The chemical problem at this site was to cover a few exposed hydrophobic side chains while accommodating the acidic and basic groups around them. The target was an NAD(P)H-dependent oxidoreductase from Pseudoalteromonas, possibly just one domain of it, and the binder was a helical minibinder of 64 residues. Every structure and outcome here was predicted from modelled target–binder complexes, and none was measured.

Target sequence: MKTVVLFSSARENGNTGKAANQIAKRLNAELIYLDQFAIGRYSYTHSHRDDDFRQLLTKLIAFDHIVIASPIYWYSMTATLKCFFERVTEFMDDETLRPILRTWRGKAFSILSTSSGSDAPDCFVDSIRLTMEYLGLHLQSVEHVNCGQ

Starting binder: NDVDDATLGRIIKELWDAFTAMRKQGKSREEIERRLRARMDELGLSRKTRRTLEKMFQLFLRSR

Predicted starting complex, target first:
């Protein structure tokens, strides 16, 4: 089983990055910091189609299991991670790319949340879970890391 | 002939594994591309499926 850990955070070397790195080591997984990639906002004309999104998503789809790691910012994922998810629409809209996206179906995903609190609110977990399940992946685990101050 | 999603997924995984192995061996981009195209030719895929795999490989070649 090949696992990738995709994490987003305002800081590469903060608490989310440390938690993601620990999970990547535990799972012998590749670790990817999402925010280092140039990923523009979704647009109906796909005006950012030549940025880093398409090659990144194509790489991620090739893994058997993806761990999605994010701090809880205002009850939700990071803006960068949300932008990434919105850009998936490009693959759905493209006759050539859509079959690539469909091969993600049946693969596994896990959710890692971080905060100073003891758990993640349902709305955080559900927004990621429902997105990934719509894309046809199966939830393997949900984990919260309390990074208390 | 179009393949179903599961068959396409197995082809993509095979080709990704070959791509990553050749990069680890230090093969040139040109040699990797030549070998992956030869493999696609062997698979006897429809024009539509071939176009999808060609797009995917250009994206693989751009990936880190």
């Amino acid at each position: 089983m090949k696992t990738v850990v995709l994490f987003s955070s305002a800081r590469e070397n903060g608490n989310t990055g440390k938690a993601a790195n620990q999970i990547a080591k535990r799972l012998n997984a590749e670790l990817i910091y999402l925010d280092q990639f140039a990923i523009g906002r979704y647009s109906y004309t796909h005006s950012h189609r030549d940025d880093d999104f398409r090659q990144l998503l194509t790489k991620l789809i090739a893994f058997d299991h993806i761990v999605i790691a994010s701090p809880i910012y205002w009850y939700s994922m990071t803006a960068t991670l949300k932008c990434f998810f919105e850009r998936v629409t490009e693959f759905m809209d493209d006759e050539t790319l859509r079959p690539i996206l469909r091969t993600w179906r049946g693969k596994a995903f896990s959710i890692l949340s971080t905060s100073s609190g003891s758990d993640a609110p349902d709305c955080f977990v559900d927004s990621i879970r429902l997105t990934m399940e719509y894309l046809g992946l199966h939830l393997q685990s949900v984990e919260h890391v309390n990074c208390g101050q | 002939n179009d393949v179903d999603d599961a068959t396409l997924g197995r082809i993509i995984k095979e080709l990704w594994d070959a791509f990553t192995a050749m990069r680890k061996q230090g093969k040139s981009r040109e040699e990797i591309e030549r070998r992956l195209r030869a493999r696609m030719d062997e698979l006897g895929l429809s024009r539509k499926t071939r176009r999808t795999l060609e797009k995917m490989f250009q994206l693989f070649l751009r990936s880190r």

At the start, Leu8 and Ile12 of the binder's first helix lay against the target's Thr103, and Trp16 against its Lys59 and Ala62. Binder Asp5, Lys13 and Asp17 formed salt bridges with target Arg105, Asp64 and Lys2, respectively. From the third helix, Thr52 and Met56 covered the target's Ile100, while Leu59 rested on its Arg54, Gln55 and Thr58. Each round mutated the best binder so far, called the parent.

Round 1 introduced Lys13→Arg, Thr52→Val and Ser63→Gln, and the modelled interface improved. Arg13 kept the salt bridge to target Asp64. Valine, shaped like threonine but without the hydroxyl, gave up a hydrogen bond to the backbone of target Thr96 and packed against Thr96, Pro99 and Ile100, a plausible match for that largely nonpolar patch. The longer Gln63 hydrogen-bonded to the backbone of target Gln55. The credit could not be divided, and all three mutations entered the new parent.

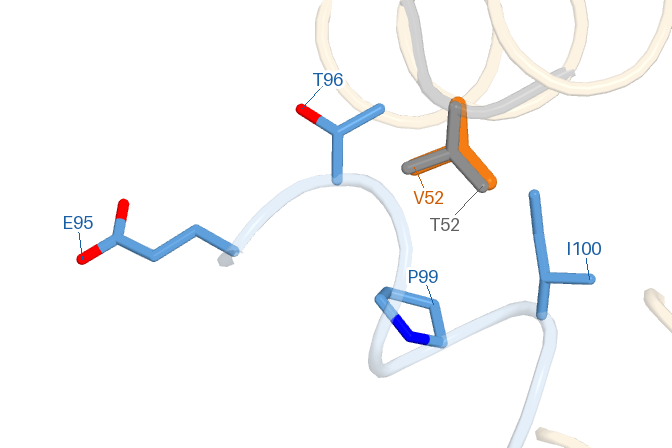
Thr52→Val beside target Thr96, Pro99 and Ile100, with the old side chain gray, the new one orange and the target's residues blue. Dashes in these pictures mark polar contacts in a single prediction; a bond that most other predictions lack is treated as absent in the text.

Round 2 tried Asp5→Glu, Val52→Leu and Leu59→Ala, which scored far below the parent. Glu5 preserved the parent's salt bridge to target Arg102, but the binder shifted. Leu52 left valine's patch for target Leu97, and Ala59 reached only Gln55, losing the target's Arg54 and Thr58. Disrupted packing along the third helix seemed the likelier cause.

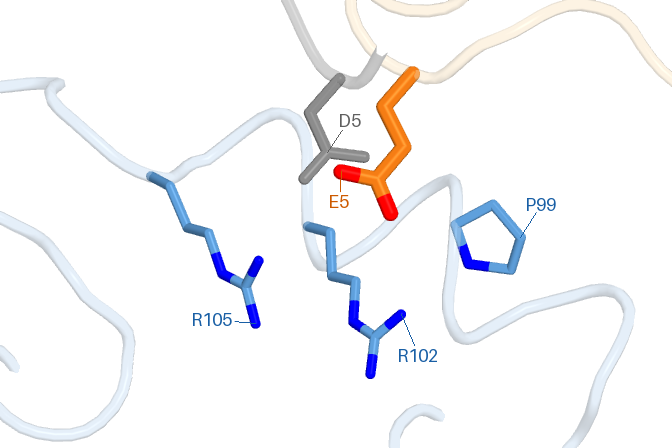
Asp5→Glu with target Pro99, Arg102 and Arg105.

With Arg51→His, Val52→Ala and Leu59→Phe in round 3, the modelled interface held about level, so the parent stayed. The binder shifted here too. Position 51 lost a marginal contact and Ala52 only grazed the target, while Phe59 settled against the target's Phe37, Asp52 and Gln55. The new aromatic packing may have offset the loss of valine.

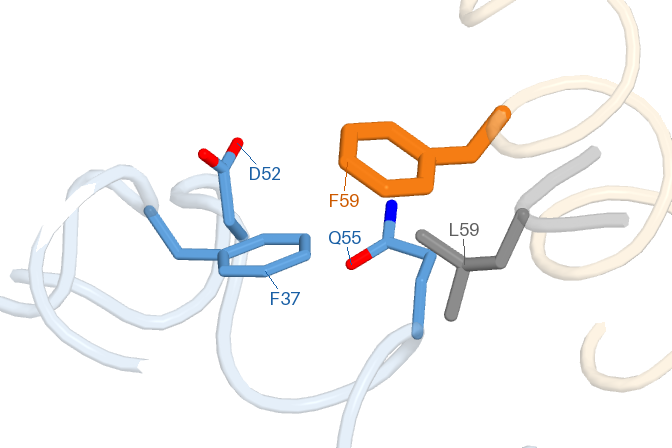
Leu59→Phe with target Phe37, Asp52 and Gln55, the old binder laid onto the new pose.

Round 4 paired Ile12→Glu with Arg64→Glu, and the modelled interface deteriorated sharply. No reliable binding pose emerged. In the parent, Ile12 packed on target Ile100 and Arg64 formed a salt bridge with target Asp52, so the mutations probably forced a charge against a hydrocarbon and turned an attraction into a repulsion.

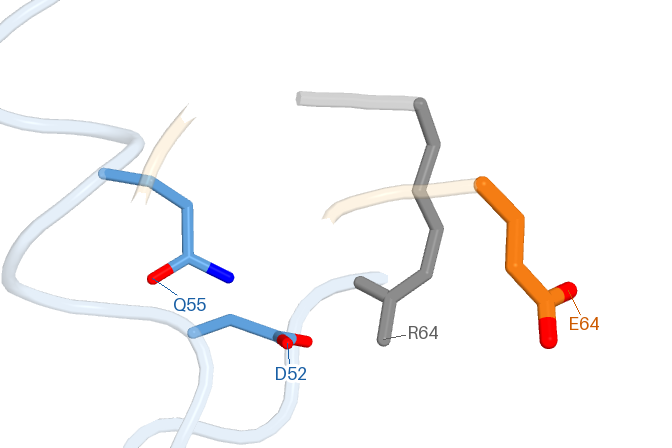
Arg64→Glu with target Asp52 and Gln55, the variant laid onto the parent's pose.

Asp5→Trp, Arg62→Ser and Arg64→Lys, in round 5, scored below the parent. Trp5 lay against target Arg105 but could not replace the salt bridge to Arg102. Ser62 lost arginine's hydrogen bonds to the backbone of target Asp50 and Asp51. Lys64 kept the positive charge yet found no stable partner, suggesting that arginine's reach or geometry mattered.

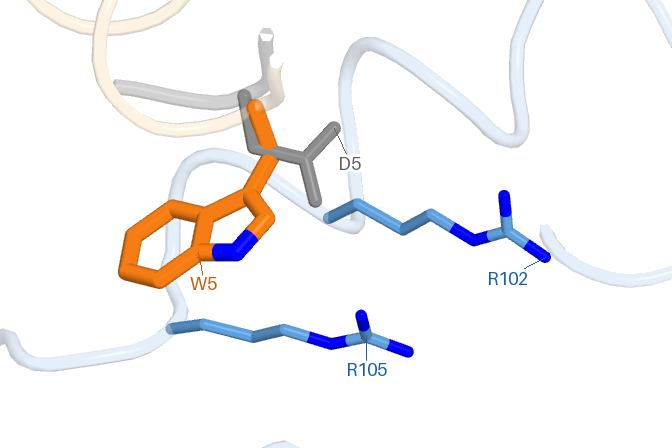
Asp5→Trp with target Arg102 and Arg105.

Round 6 brought Asp5→Tyr, Leu8→Tyr and Arg51→Leu, and fell far below the parent. The binder could not be placed with confidence. Tyr5 removed the charge that complemented target Arg102, and tyrosine may have been too bulky where Leu8 had fitted against target Pro99 and Thr103. Arg51 had only brushed the target.

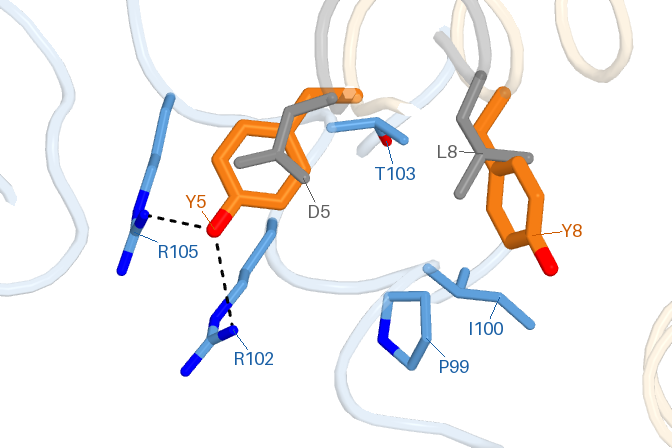
Asp5→Tyr and Leu8→Tyr with target Pro99, Ile100, Arg102, Thr103 and Arg105.

After Ile12→Phe and Arg64→Gly in round 7, the modelled interface deteriorated. Phe12 packed on the target's Thr58 and Ala62 instead of Ile100, and Gly64 had no side chain to offer its Asp52. Despite new contacts elsewhere, binder Leu8 lost target Pro99 and Val52 lost target Ile100, as though the larger ring had disturbed its neighbours' fit.

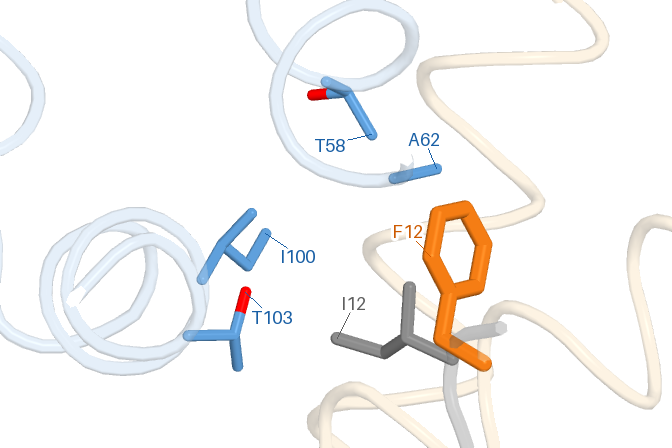
Ile12→Phe with target Thr58, Ala62, Ile100 and Thr103.

Round 8 combined Arg13→Tyr and Arg64→Trp, scoring far below the parent. The model gave no trustworthy pose. These arginines had paired with the target's Asp64 and Asp52, respectively, and neutral rings could not supply the charge that had probably helped orient the binder.

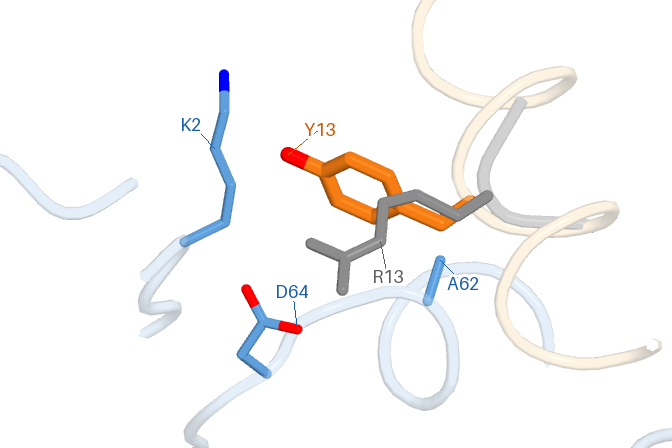
Arg13→Tyr with target Lys2, Ala62 and Asp64.

In round 9, Arg35→Tyr and Met40→Leu scored above the parent. Both lay in the binder's second helix, and neither position made a steady target contact before or after, so the contacts did not explain the gain. An effect on the binder's own fold was possible. Both mutations were carried forward.

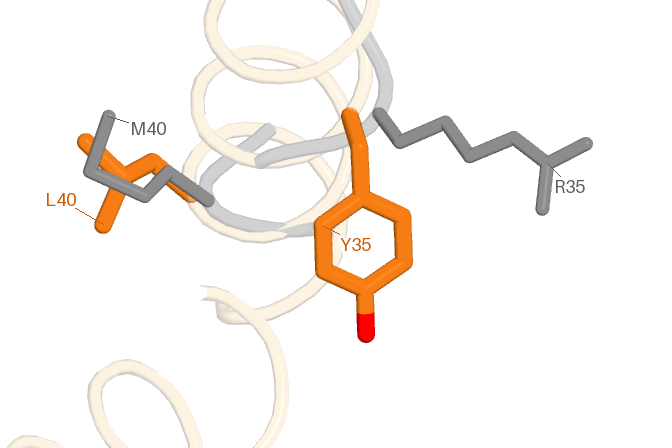
Arg35→Tyr and Met40→Leu, with no target residue close enough to draw.

Round 10 made Asn1→Gln, Thr20→Glu and Lys24→Arg, leaving the modelled interface essentially unchanged and the parent in place. Positions 1 and 24 remained out of contact. Glu20, on the first helix, came near the like charge of target Glu30 and gained no salt bridge.

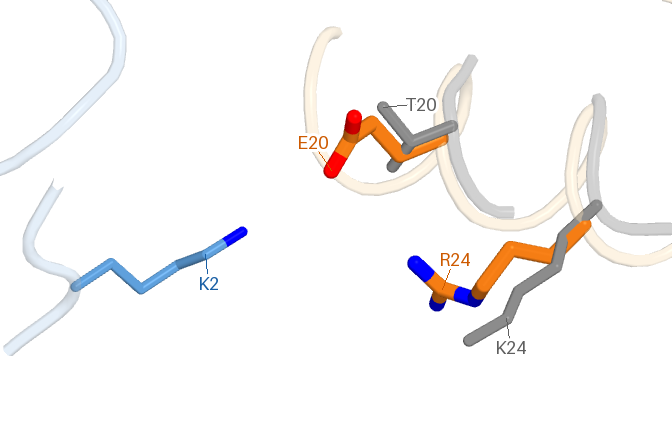
Thr20→Glu and Lys24→Arg with target Lys2.

Asp4→Ser and Ile32→Met followed in round 11, and the modelled interface deteriorated greatly. Neither position engaged the target in either design, yet the binder moved and its Val52 lost target Pro99 and Ile100. The contacts did not reveal why these mutations moved it.

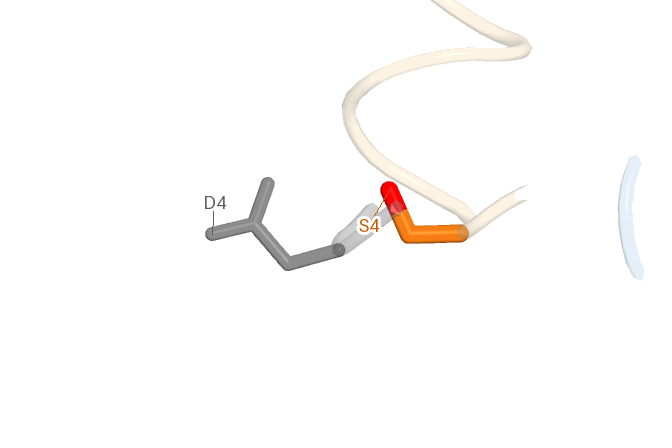
Asp4→Ser, with no target residue close enough to draw.

Round 12, with Leu59→Gln and Arg62→Ile, scored below the parent. The polar Gln59 retained only Gln55 among leucine's target partners, and Ile62 lost arginine's packing on that same residue. The pose shifted, again pulling binder Val52 off target Pro99 and Ile100. Leucine probably suited the aliphatic parts of the target's Arg54 and Thr58 better than an amide did.

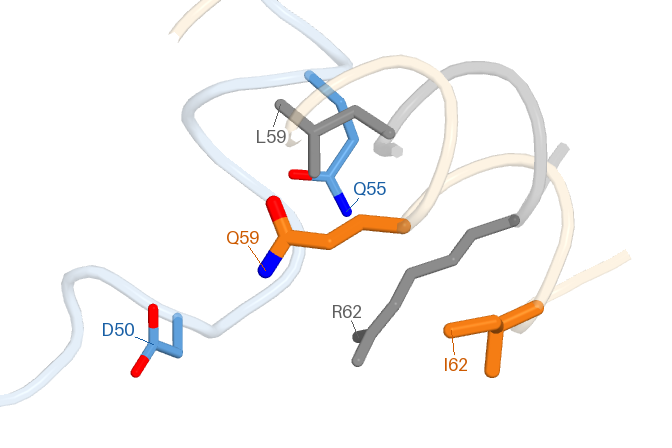
Leu59→Gln and Arg62→Ile with target Asp50 and Gln55, the old binder laid onto the new pose.

Round 13 introduced Gly9→Pro, Arg62→Phe and Arg64→Ala, and scored far below the parent. No dependable pose was found. Proline lacks a backbone NH and may have distorted the first helix where Gly9 skimmed target Thr103. The other mutations removed the arginines that had packed on target Gln55 and paired with target Asp52.

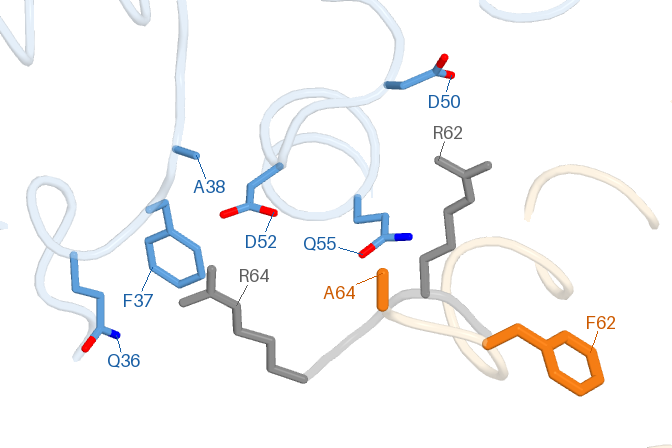
Arg62→Phe and Arg64→Ala with target Phe37, Asp50, Asp52 and Gln55.

With Arg51→Thr and Val52→Leu in round 14, the modelled interface deteriorated markedly. Thr51 lost only a glancing contact with target Thr96, and Leu52 kept all of valine's partners, so the contacts did not account for the drop. Leucine here had also featured in round 2, hinting at a poor fit, though it was never tested alone.

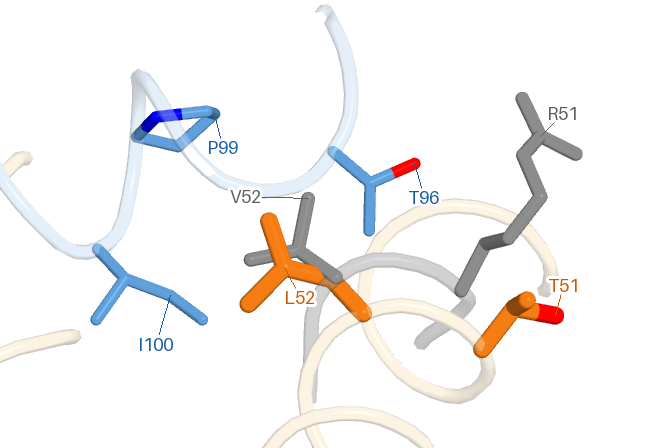
Val52→Leu and Arg51→Thr with target Thr96, Pro99 and Ile100.

Leu8→Gln and Val52→Glu, in round 15, landed far below the parent. The pose became uncertain. Both original side chains had packed against target Pro99, from different helices. Burying an amide and a carboxylate there would likely have cost them their water with little in return.

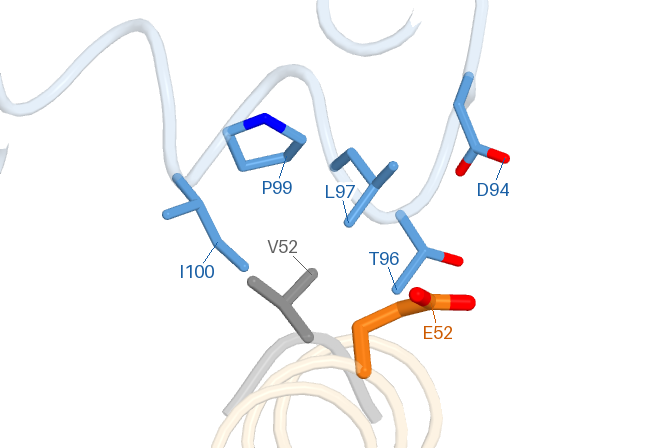
Val52→Glu with target Asp94, Thr96, Leu97, Pro99 and Ile100, the variant laid onto the parent's pose.

Round 16 combined Thr20→Glu, Ile32→Met and Arg62→Ala, and the modelled interface improved greatly. Glu20 now formed a salt bridge with target Lys59, while Met32 made no steady contact. The binder's Ala62 packed on target Gln55 and hydrogen-bonded to it through its own backbone, although binder Gln63 lost its hydrogen bond there. Glu20 and Met32 had appeared in rounds 10 and 11 without a gain, so the benefit may have needed the small, helix-favoring alanine or this particular combination. All three were kept.

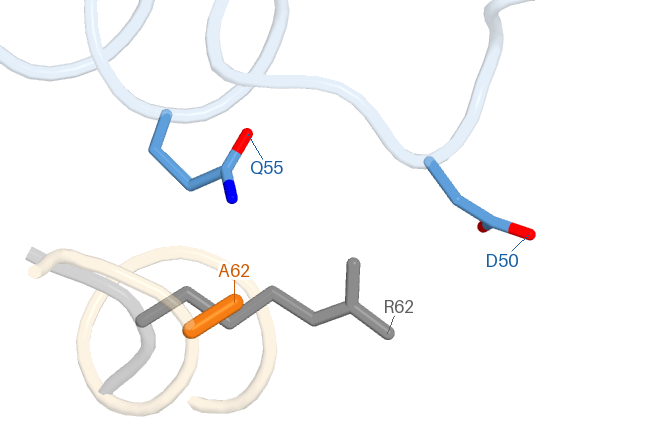
Arg62→Ala with target Asp50 and Gln55.

Round 17 tried Ile12→Val, Arg13→Asn and Leu59→Glu, which scored far below the new parent. The shorter Val12 lost target Ile100, and Asn13 traded the salt bridge with target Asp64 for hydrogen bonds to Asp64 and Lys107. Glu59 retained leucine's partners and added a hydrogen bond to the backbone of target Gln55, but probably paid a price for partly burying its charge.

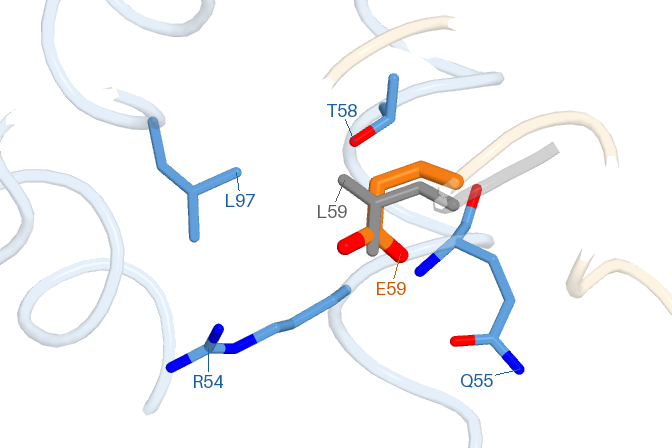
Leu59→Glu with target Arg54, Gln55, Thr58 and Leu97.

The best design overall came from round 16. It scored far above the start, with a confidently predicted interface, and carried Lys13→Arg, Thr20→Glu, Ile32→Met, Arg35→Tyr, Met40→Leu, Thr52→Val, Arg62→Ala and Ser63→Gln.

Final binder: NDVDDATLGRIIRELWDAFEAMRKQGKSREEMERYLRARLDELGLSRKTRRVLEKMFQLFLAQR

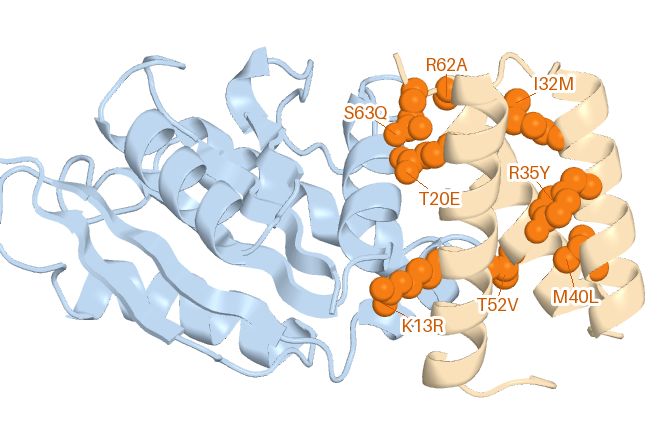
The whole final complex, with the target pale blue, the binder pale orange and the side chains that differ from the start as orange spheres.

Although no mutation was tested alone, the predictions favored closely fitting aliphatic side chains over the target's Pro99, Ile100 and Thr103, supplied by binder Leu8, Ile12 and Val52. On the target's other helix, they favored the binder's Trp16 against Thr58 and Lys59, its Leu59 against Arg54, Gln55 and Thr58, and its small Ala62 beside Gln55. Phenylalanine at binder position 59 was tolerated in a shifted pose.

Around that packing, the predictions favored complementary charges: acids at binder positions 5, 17 and 20 for the target's Arg102 and Arg105, Lys2, and Lys59, respectively, and a base at 13 for its Asp64. Every variant replacing binder Arg64 lost ground, although its salt bridge was absent from the final model. The changes to avoid, by these predictions, were polar or charged side chains at binder positions 8, 12, 52 and 59, extra bulk at 8, 12 and 52, proline inside the first helix, and aromatic rings in place of salt-bridging residues.